# A nanobody against a Hyphomicrobiales toxin

The surface this nanobody covers on its target, a toxin from Hyphomicrobiales, runs from an exposed strand near the N-terminus across two helices, where hydrophobic side chains lie beside acidic ones. All structures and binding outcomes here come from computer modelling rather than experiment.

Target sequence: MAPASGTYAIAPEALRDLETIWTYGAEIWSVDQADRYLDELVLAFDRVGRTPTLFRECLEFTPPVRIYPFSSHLIVYIGVGGEVTILRVLGGGQDWQAILRAID

Starting nanobody: EVQLQASGGGLVQAGGSLRLSCAASGSIRSFWYTAWYRQSPGKERELVAKSLRDYTKYADSVKGRFTISNDAAKNTVDLQMNSLKPEDTAVYYCNAIPEQINTSSGLYRGVWGQGTQVTVSS

This is the structural model for those sequences.
Amino acid sequence: MAPASGTYAIAPEALRDLETIWTYGAEIWSVDQADRYLDELVLAFDRVGRTPTLFRECLEFTPPVRIYPFSSHLIVYIGVGGEVTILRVLGGGQDWQAILRAID
Amino acid sequence: EVQLQASGGGLVQAGGSLRLSCAASGSIRSFWYTAWYRQSPGKERELVAKSLRDYTKYADSVKGRFTISNDAAKNTVDLQMNSLKPEDTAVYYCNAIPEQINTSSGLYRGVWGQGTQVTVSS
Repeated sequence: MAPASGTYAIAPEALRDLETIWTYGAEIWSVDQADRYLDELVLAFDRVGRTPTLFRECLEFTPPVRIYPFSSHLIVYIGVGGEVTILRVLGGGQDWQAILRAID
Repeated sequence: EVQLQASGGGLVQAGGSLRLSCAASGSIRSFWYTAWYRQSPGKERELVAKSLRDYTKYADSVKGRFTISNDAAKNTVDLQMNSLKPEDTAVYYCNAIPEQINTSSGLYRGVWGQGTQVTVSS
């Protein structure tokens, strides 16, 4: 049977984050490495789409978000009523806390 | 909610062609990410072809023989398979992140389709 259906939504900002990550990776490392990393990120989205509560809610933000540390990035998502939305994919070196407060 | 329905599989002689199609439900503006995977019994699922905006990538074993394409007007993710070999025998799965028209948030949604069997005989 096909892999278990995990569905998720992706905010426009998260799509831009992915494009930035790919472009940087292609310039600094290689197209192949950037492409492989993007594939892994998409599979990580599927992982939290299947299990929305995999990571705890960070209540210090409004609305609360869940943060999935993945390699050098943080996958920021929410799970409401079993529906997952990927809000951002931020670098660990970015001021991600300030960025997330601006979403409020 | 978007769903994907795969079709086009079947039995074909080596050297033949098949076109797989994965139809997306709902009103779709574009596809940000589309992919076809395949899985043979006892093996892990492998990426066959993918498209990210204008960038495409193929598994080495299918380069030059397979072509992935999208048709937003038909809401399909297609895989044209030419010069088929017995080793292409597998269940094929589509995966996509379509952009939905008329959602209040303008969201994209990652979705998997059901598998469709492709069998290539000698």

Numbering is sequential along each chain, without an antibody numbering scheme. Substitutions are always in the nanobody, and each trial is built on and compared with the best design so far.

## CDR1 and CDR2 against the helices

Trial 1 combines p.Tyr33Trp in CDR1 with p.Tyr55Lys in CDR2, and predicted affinity falls. Tyr33 only grazes the target's Asp39 and Val42, while Tyr55 lies against its Val31 and Asp35. The variant cannot be placed reliably, so either the added bulk or the lost ring could be responsible.

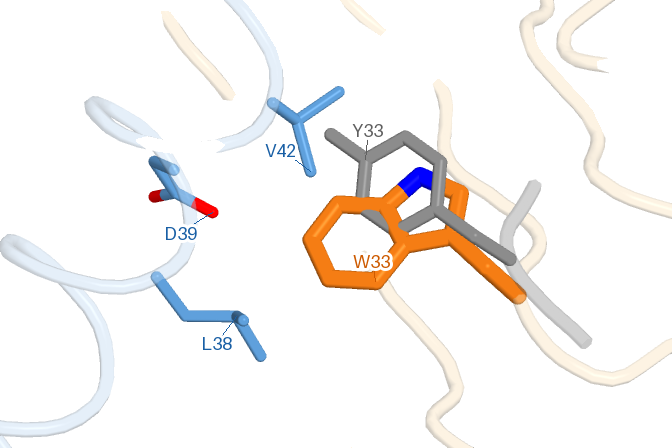
The p.Tyr33Trp substitution near Leu38, Asp39 and Val42, with the old side chain in gray, the new one in orange and target residues in blue. Here and below, any dashes link polar atoms that lie close in one sampled model; the text follows the consensus of the predictions, so the two can differ.

In trial 2, p.Trp32Ile in CDR1 underperforms in silico. Tryptophan covers the target's Leu15 and Leu18 and hydrogen-bonds to its Glu19. Isoleucine is hydrophobic too, but smaller and without a side-chain donor, which may be why no dependable pose emerges.

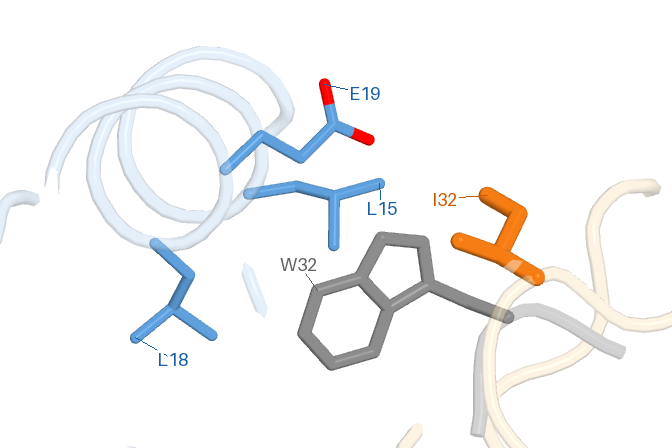
The p.Trp32Ile substitution beside target Leu15, Leu18 and Glu19.

Trial 3 tries p.Trp32Met, which is also predicted to bind worse. Methionine is longer and more flexible than isoleucine, yet the pose is again uncertain. This site seems to want the broad indole ring, its NH, or both.

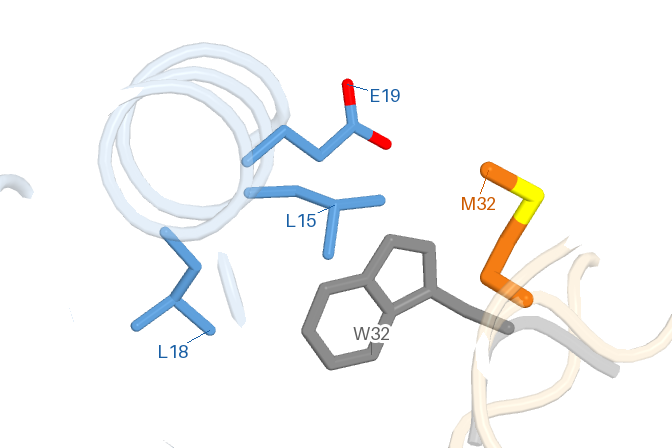
The p.Trp32Met substitution with target Leu15, Leu18 and Glu19.

Trial 4 pairs p.Lys57Leu in CDR2 with p.Leu107Ser in CDR3 and is computed to be unfavorable. Leucine cannot make Lys57's salt bridge to the target's Asp35, and serine shrinks a side chain that brushes target residues Ala9 to Ala11. The variant's placement is unresolved, and the two effects cannot be separated.

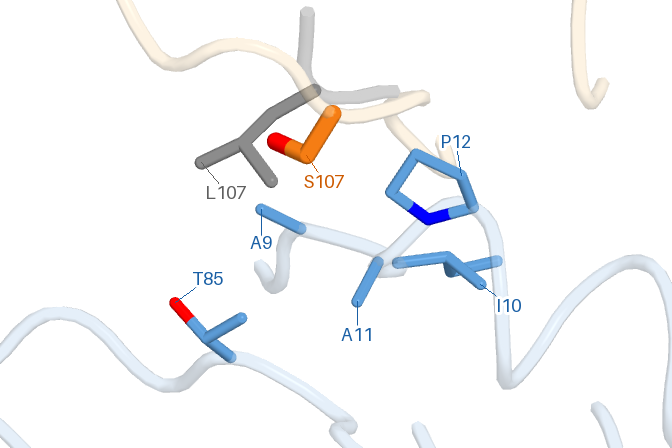
The p.Leu107Ser substitution near target Ala9, Ile10, Ala11 and Pro12.

## The base of CDR3

Trial 5 makes p.Asn95Gln at the start of CDR3, and predicted affinity rises. Asparagine just reaches the target's Val42; glutamine, one methylene longer, also brushes its Tyr8. It may fill the space better, though such light contacts explain little. Gln95 is carried forward.

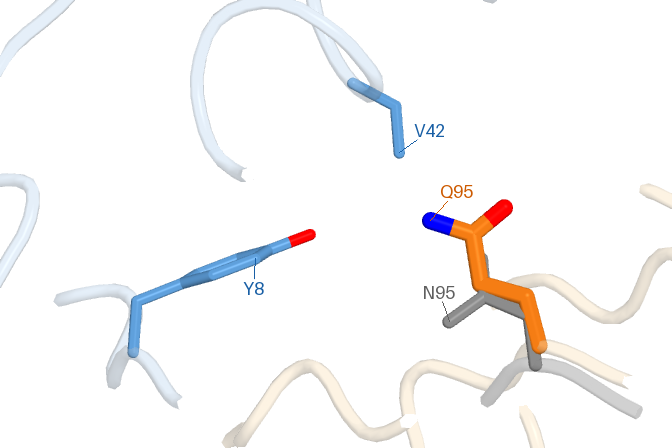
The p.Asn95Gln substitution near target Tyr8 and Val42.

## The hydrophobic patch and the acidic helix face

With p.Trp32Asn and p.Tyr55Asn, trial 6 is predicted to bind far worse. In the best design so far, Trp32 also reaches the target's Leu38, and Tyr55 still covers Val31 and Asp35. Two small amides plausibly offer too little nonpolar surface, and the model finds no convincing arrangement.

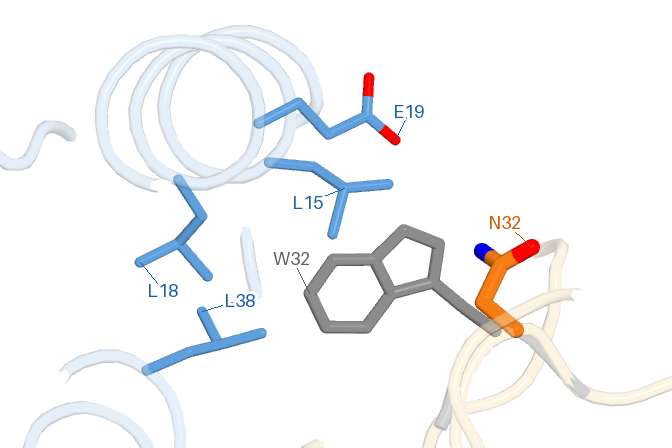
The p.Trp32Asn substitution, laid onto the earlier design's pose, with target Leu15, Leu18, Glu19 and Leu38.

Trial 7 introduces p.Lys50Thr and p.Lys57Glu in CDR2, and predicted affinity falls sharply. Lys50 forms salt bridges with the target's Asp35 and Asp39, while Lys57 now rests on Asp35, close to the like-charged Arg36. Removing both positive charges and adding a negative one probably suits this acidic face badly, although no trustworthy pose is available to check.

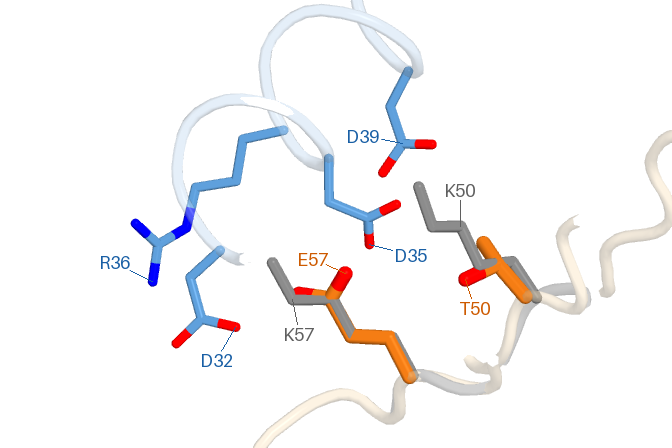
The p.Lys57Glu and p.Lys50Thr substitutions, laid onto the earlier design's pose, with target Asp32, Asp35, Arg36 and Asp39.

Trial 8 joins p.Trp32Lys to the CDR3 substitutions p.Ile97Trp and p.Arg109Leu, and it underperforms in silico by a wide margin. Ile97 fits against the target's Ile10 and Val42, where tryptophan might be crowded, and Arg109 merely skims its Tyr8 and Ala9. Lysine could pair with the target's Glu19 but would cover the nearby leucines poorly. The binding geometry is uncertain, and no one substitution can be blamed.

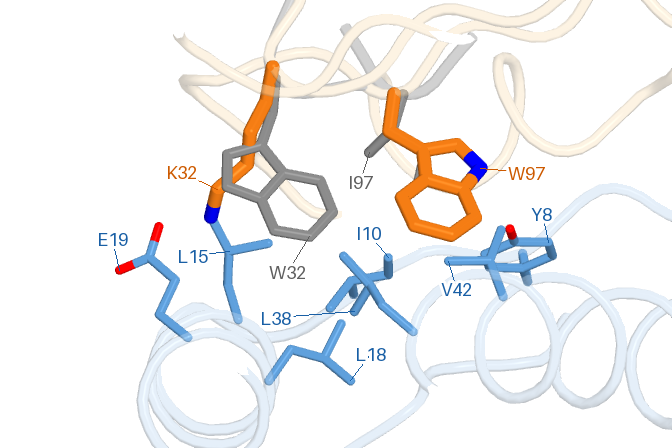
The p.Ile97Trp and p.Trp32Lys substitutions, laid onto the earlier design's pose, with target Ile10, Leu15, Leu18, Glu19 and Val42.

In trial 9, p.Lys57Arg together with p.Tyr108Trp in CDR3 is predicted to bind far better. Arginine's broad guanidinium group forms salt bridges with both Asp35 and Asp39 of the target, despite remaining near Arg36. Trp108 keeps tyrosine's backbone hydrogen bond to the target's Ile10 and its contact with Leu15, and the larger ring adds Pro12. Elsewhere, the nanobody's Tyr33 settles onto the target's Leu38 and Val42, and its Leu52 onto Trp22, suggesting a closer fit overall. Both substitutions are kept, with their separate contributions unknown.

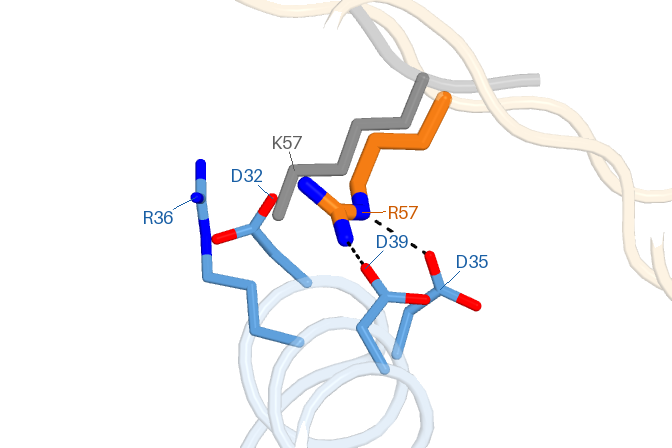
The p.Lys57Arg substitution among target Asp32, Asp35, Arg36 and Asp39.

## CDR3 along the target's strand

Trial 10, p.Arg109Tyr alone, is computed to be strongly unfavorable. Arg109 now lies against the target's Ala9 and forms a salt bridge with its Glu83. Tyrosine keeps the first contact but cannot supply the charge pair, a loss that may matter in this version of the loop.

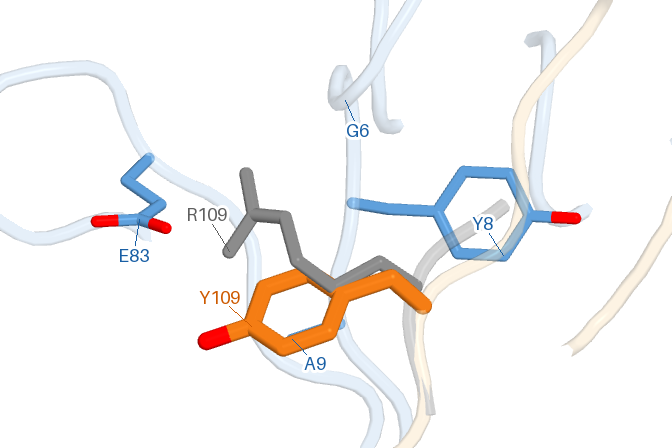
The p.Arg109Tyr substitution near target Tyr8, Ala9 and Glu83.

Predicted affinity also falls steeply in trial 11, which combines p.Gly106Glu and p.Trp108Phe. Gly106 sits just within reach of the target's Pro12, and glutamate would add bulk and charge while restricting the backbone. Phenylalanine offers less surface than Trp108 for the target's Pro12 and Leu15. Either could explain why the model fails to settle on a pose.

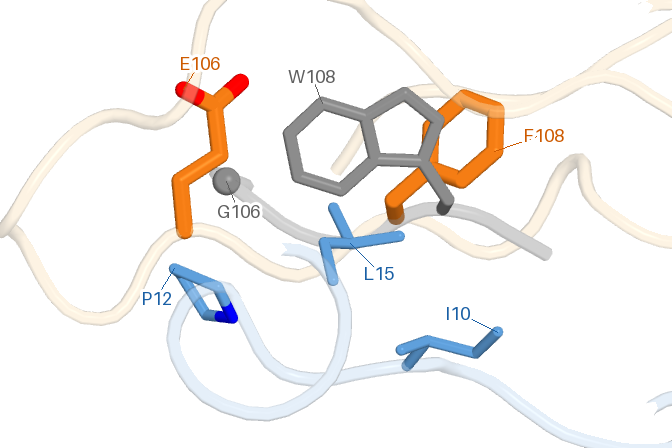
The p.Trp108Phe and p.Gly106Glu substitutions near target Ile10, Pro12 and Leu15.

Trial 12, p.Leu107Ile, leaves predicted affinity essentially unchanged. Leucine packs against the target's Ala9 and Ala11, whereas isoleucine only grazes Ala9, so this packing appears to contribute little. Leu107 stays.

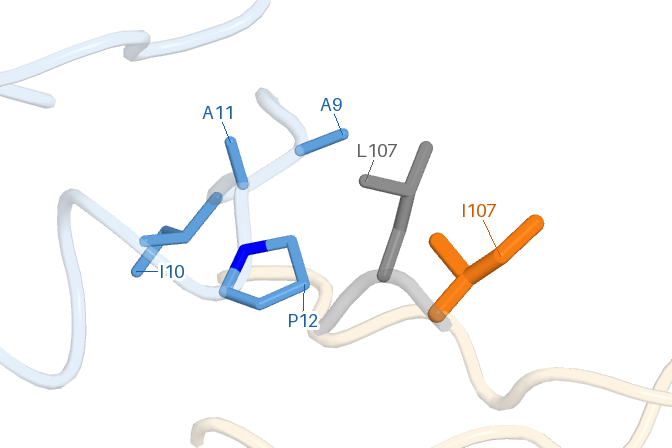
The p.Leu107Ile substitution beside target Ala9, Ile10, Ala11 and Pro12.

## The aspartate pair and the surrounding loops

Trial 13 brings together p.Lys50Arg, p.Tyr55Phe and p.Leu107Ile, and is predicted to bind much worse. Arg50 retains both of lysine's salt bridges, but the neighboring Arg57 loses its packing and salt bridge with the target's Asp35. Phe55 keeps the target's Trp22 and Val31 while losing Asp35, and Ile107 again only skims Ala9. Two arginines may be competing for the same aspartate, though this trial does not isolate that effect.

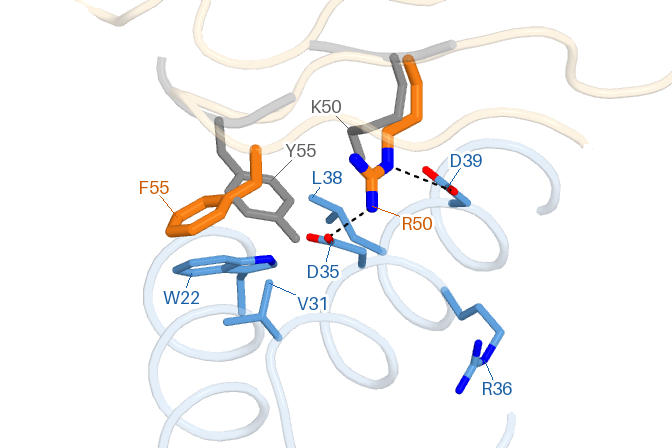
The p.Lys50Arg and p.Tyr55Phe substitutions with target Trp22, Val31, Asp35 and Asp39.

Trial 14 combines p.Trp32Met, p.Lys50His and p.Gly106Phe, and it underperforms badly in silico, with no reliable placement. Methionine at 32 is already unfavorable alone in trial 3. Histidine is shorter than lysine and mostly uncharged, a poor partner for the target's aspartates, and phenylalanine adds bulk near its Pro12. All three could contribute.

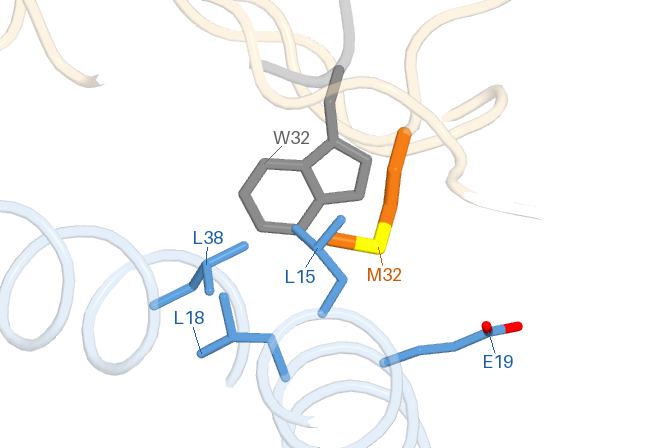
The p.Trp32Met substitution with target Leu15, Leu18, Glu19 and Leu38.

In trial 15, p.Asp54Gly in CDR2 accompanies p.Pro98Leu and p.Arg109Tyr in CDR3, and the design outperforms the best design so far in silico. Positions 54 and 98 make no lasting target contact before or after. Tyr109 gives up the salt bridge to the target's Glu83 but now packs on Thr7 as well as Ala9.

Since the same tyrosine is strongly unfavorable alone in trial 10, one or both companions must change the computed balance. Removing proline might let CDR3 reseat, and removing aspartate might ease repulsion from the acidic surface, but the contacts do not establish either idea. All three substitutions are carried forward.

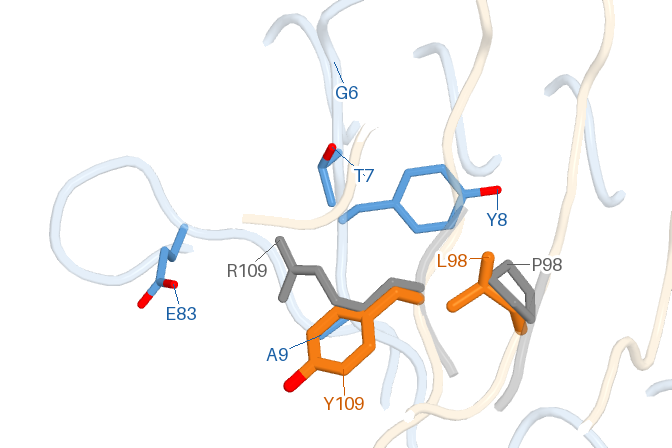
The p.Arg109Tyr and p.Pro98Leu substitutions, with target Thr7, Tyr8, Ala9 and Glu83.

Trial 16 tests p.Lys50Met, and predicted affinity drops sharply. Methionine still lies against the target's Asp35 but loses both salt bridges, and the nanobody's Arg57 also loses its bridge to Asp39. A new hydrogen bond from framework Tyr37 to that aspartate does not appear to compensate. Because the two side chains are similar in size, the comparison points to lysine's charge.

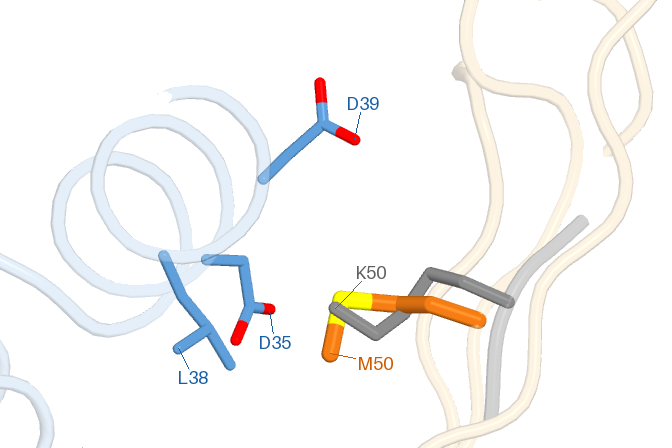
The p.Lys50Met substitution facing target Asp35, Leu38 and Asp39.

Trial 17, p.Tyr55Trp, is computed to be about neutral. Tryptophan keeps the packing on the target's Trp22 and Val31 but drops Asp35, suggesting that this last contact is dispensable, here and perhaps in trial 13. Tyr55 is retained.

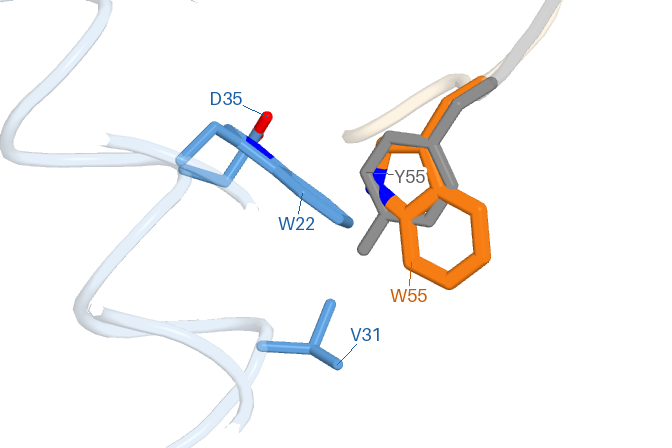
The p.Tyr55Trp substitution beside target Trp22, Val31 and Asp35.

## The whole interface

The best design overall comes from trial 15 and carries p.Asp54Gly, p.Lys57Arg, p.Asn95Gln, p.Pro98Leu, p.Tyr108Trp and p.Arg109Tyr. It is predicted to bind far better than the starting nanobody, with a confidently modelled interface.

Final nanobody: EVQLQASGGGLVQAGGSLRLSCAASGSIRSFWYTAWYRQSPGKERELVAKSLRGYTRYADSVKGRFTISNDAAKNTVDLQMNSLKPEDTAVYYCQAILEQINTSSGLWYGVWGQGTQVTVSS

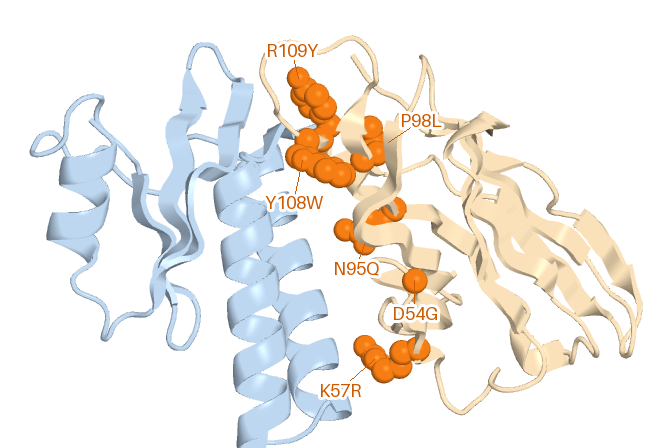
The final complex, with the target in pale blue, the nanobody in pale orange and side chains that differ from the start as orange spheres.

On the helices, the predictions favor Trp32 covering the target's Leu15 and Leu18 while hydrogen-bonding to Glu19, and tyrosine or tryptophan at 55 against its Trp22 and Val31. They also favor positive charge facing the target's Asp35 and Asp39, supplied best here by Lys50 with Arg57.

Along the strand, the favored design pairs the backbone of Trp108 and Gly110 with the target's Ile10 and Tyr8, and lays the Trp108 ring over Pro12 and Leu15. Ile97 adds hydrophobic packing, and glutamine is preferred to asparagine at 95. Position 107 accepts leucine or isoleucine, while tyrosine at 109 is favored only in the company of Gly54 and Leu98.

The predictions argue most directly against replacing Trp32 with a smaller hydrophobic residue or neutralizing Lys50. With less certainty, since these substitutions come only in combinations, they also discourage arginine at 50, an uncharged or acidic residue at 57, a smaller ring at 108 and added bulk at 97 or 106.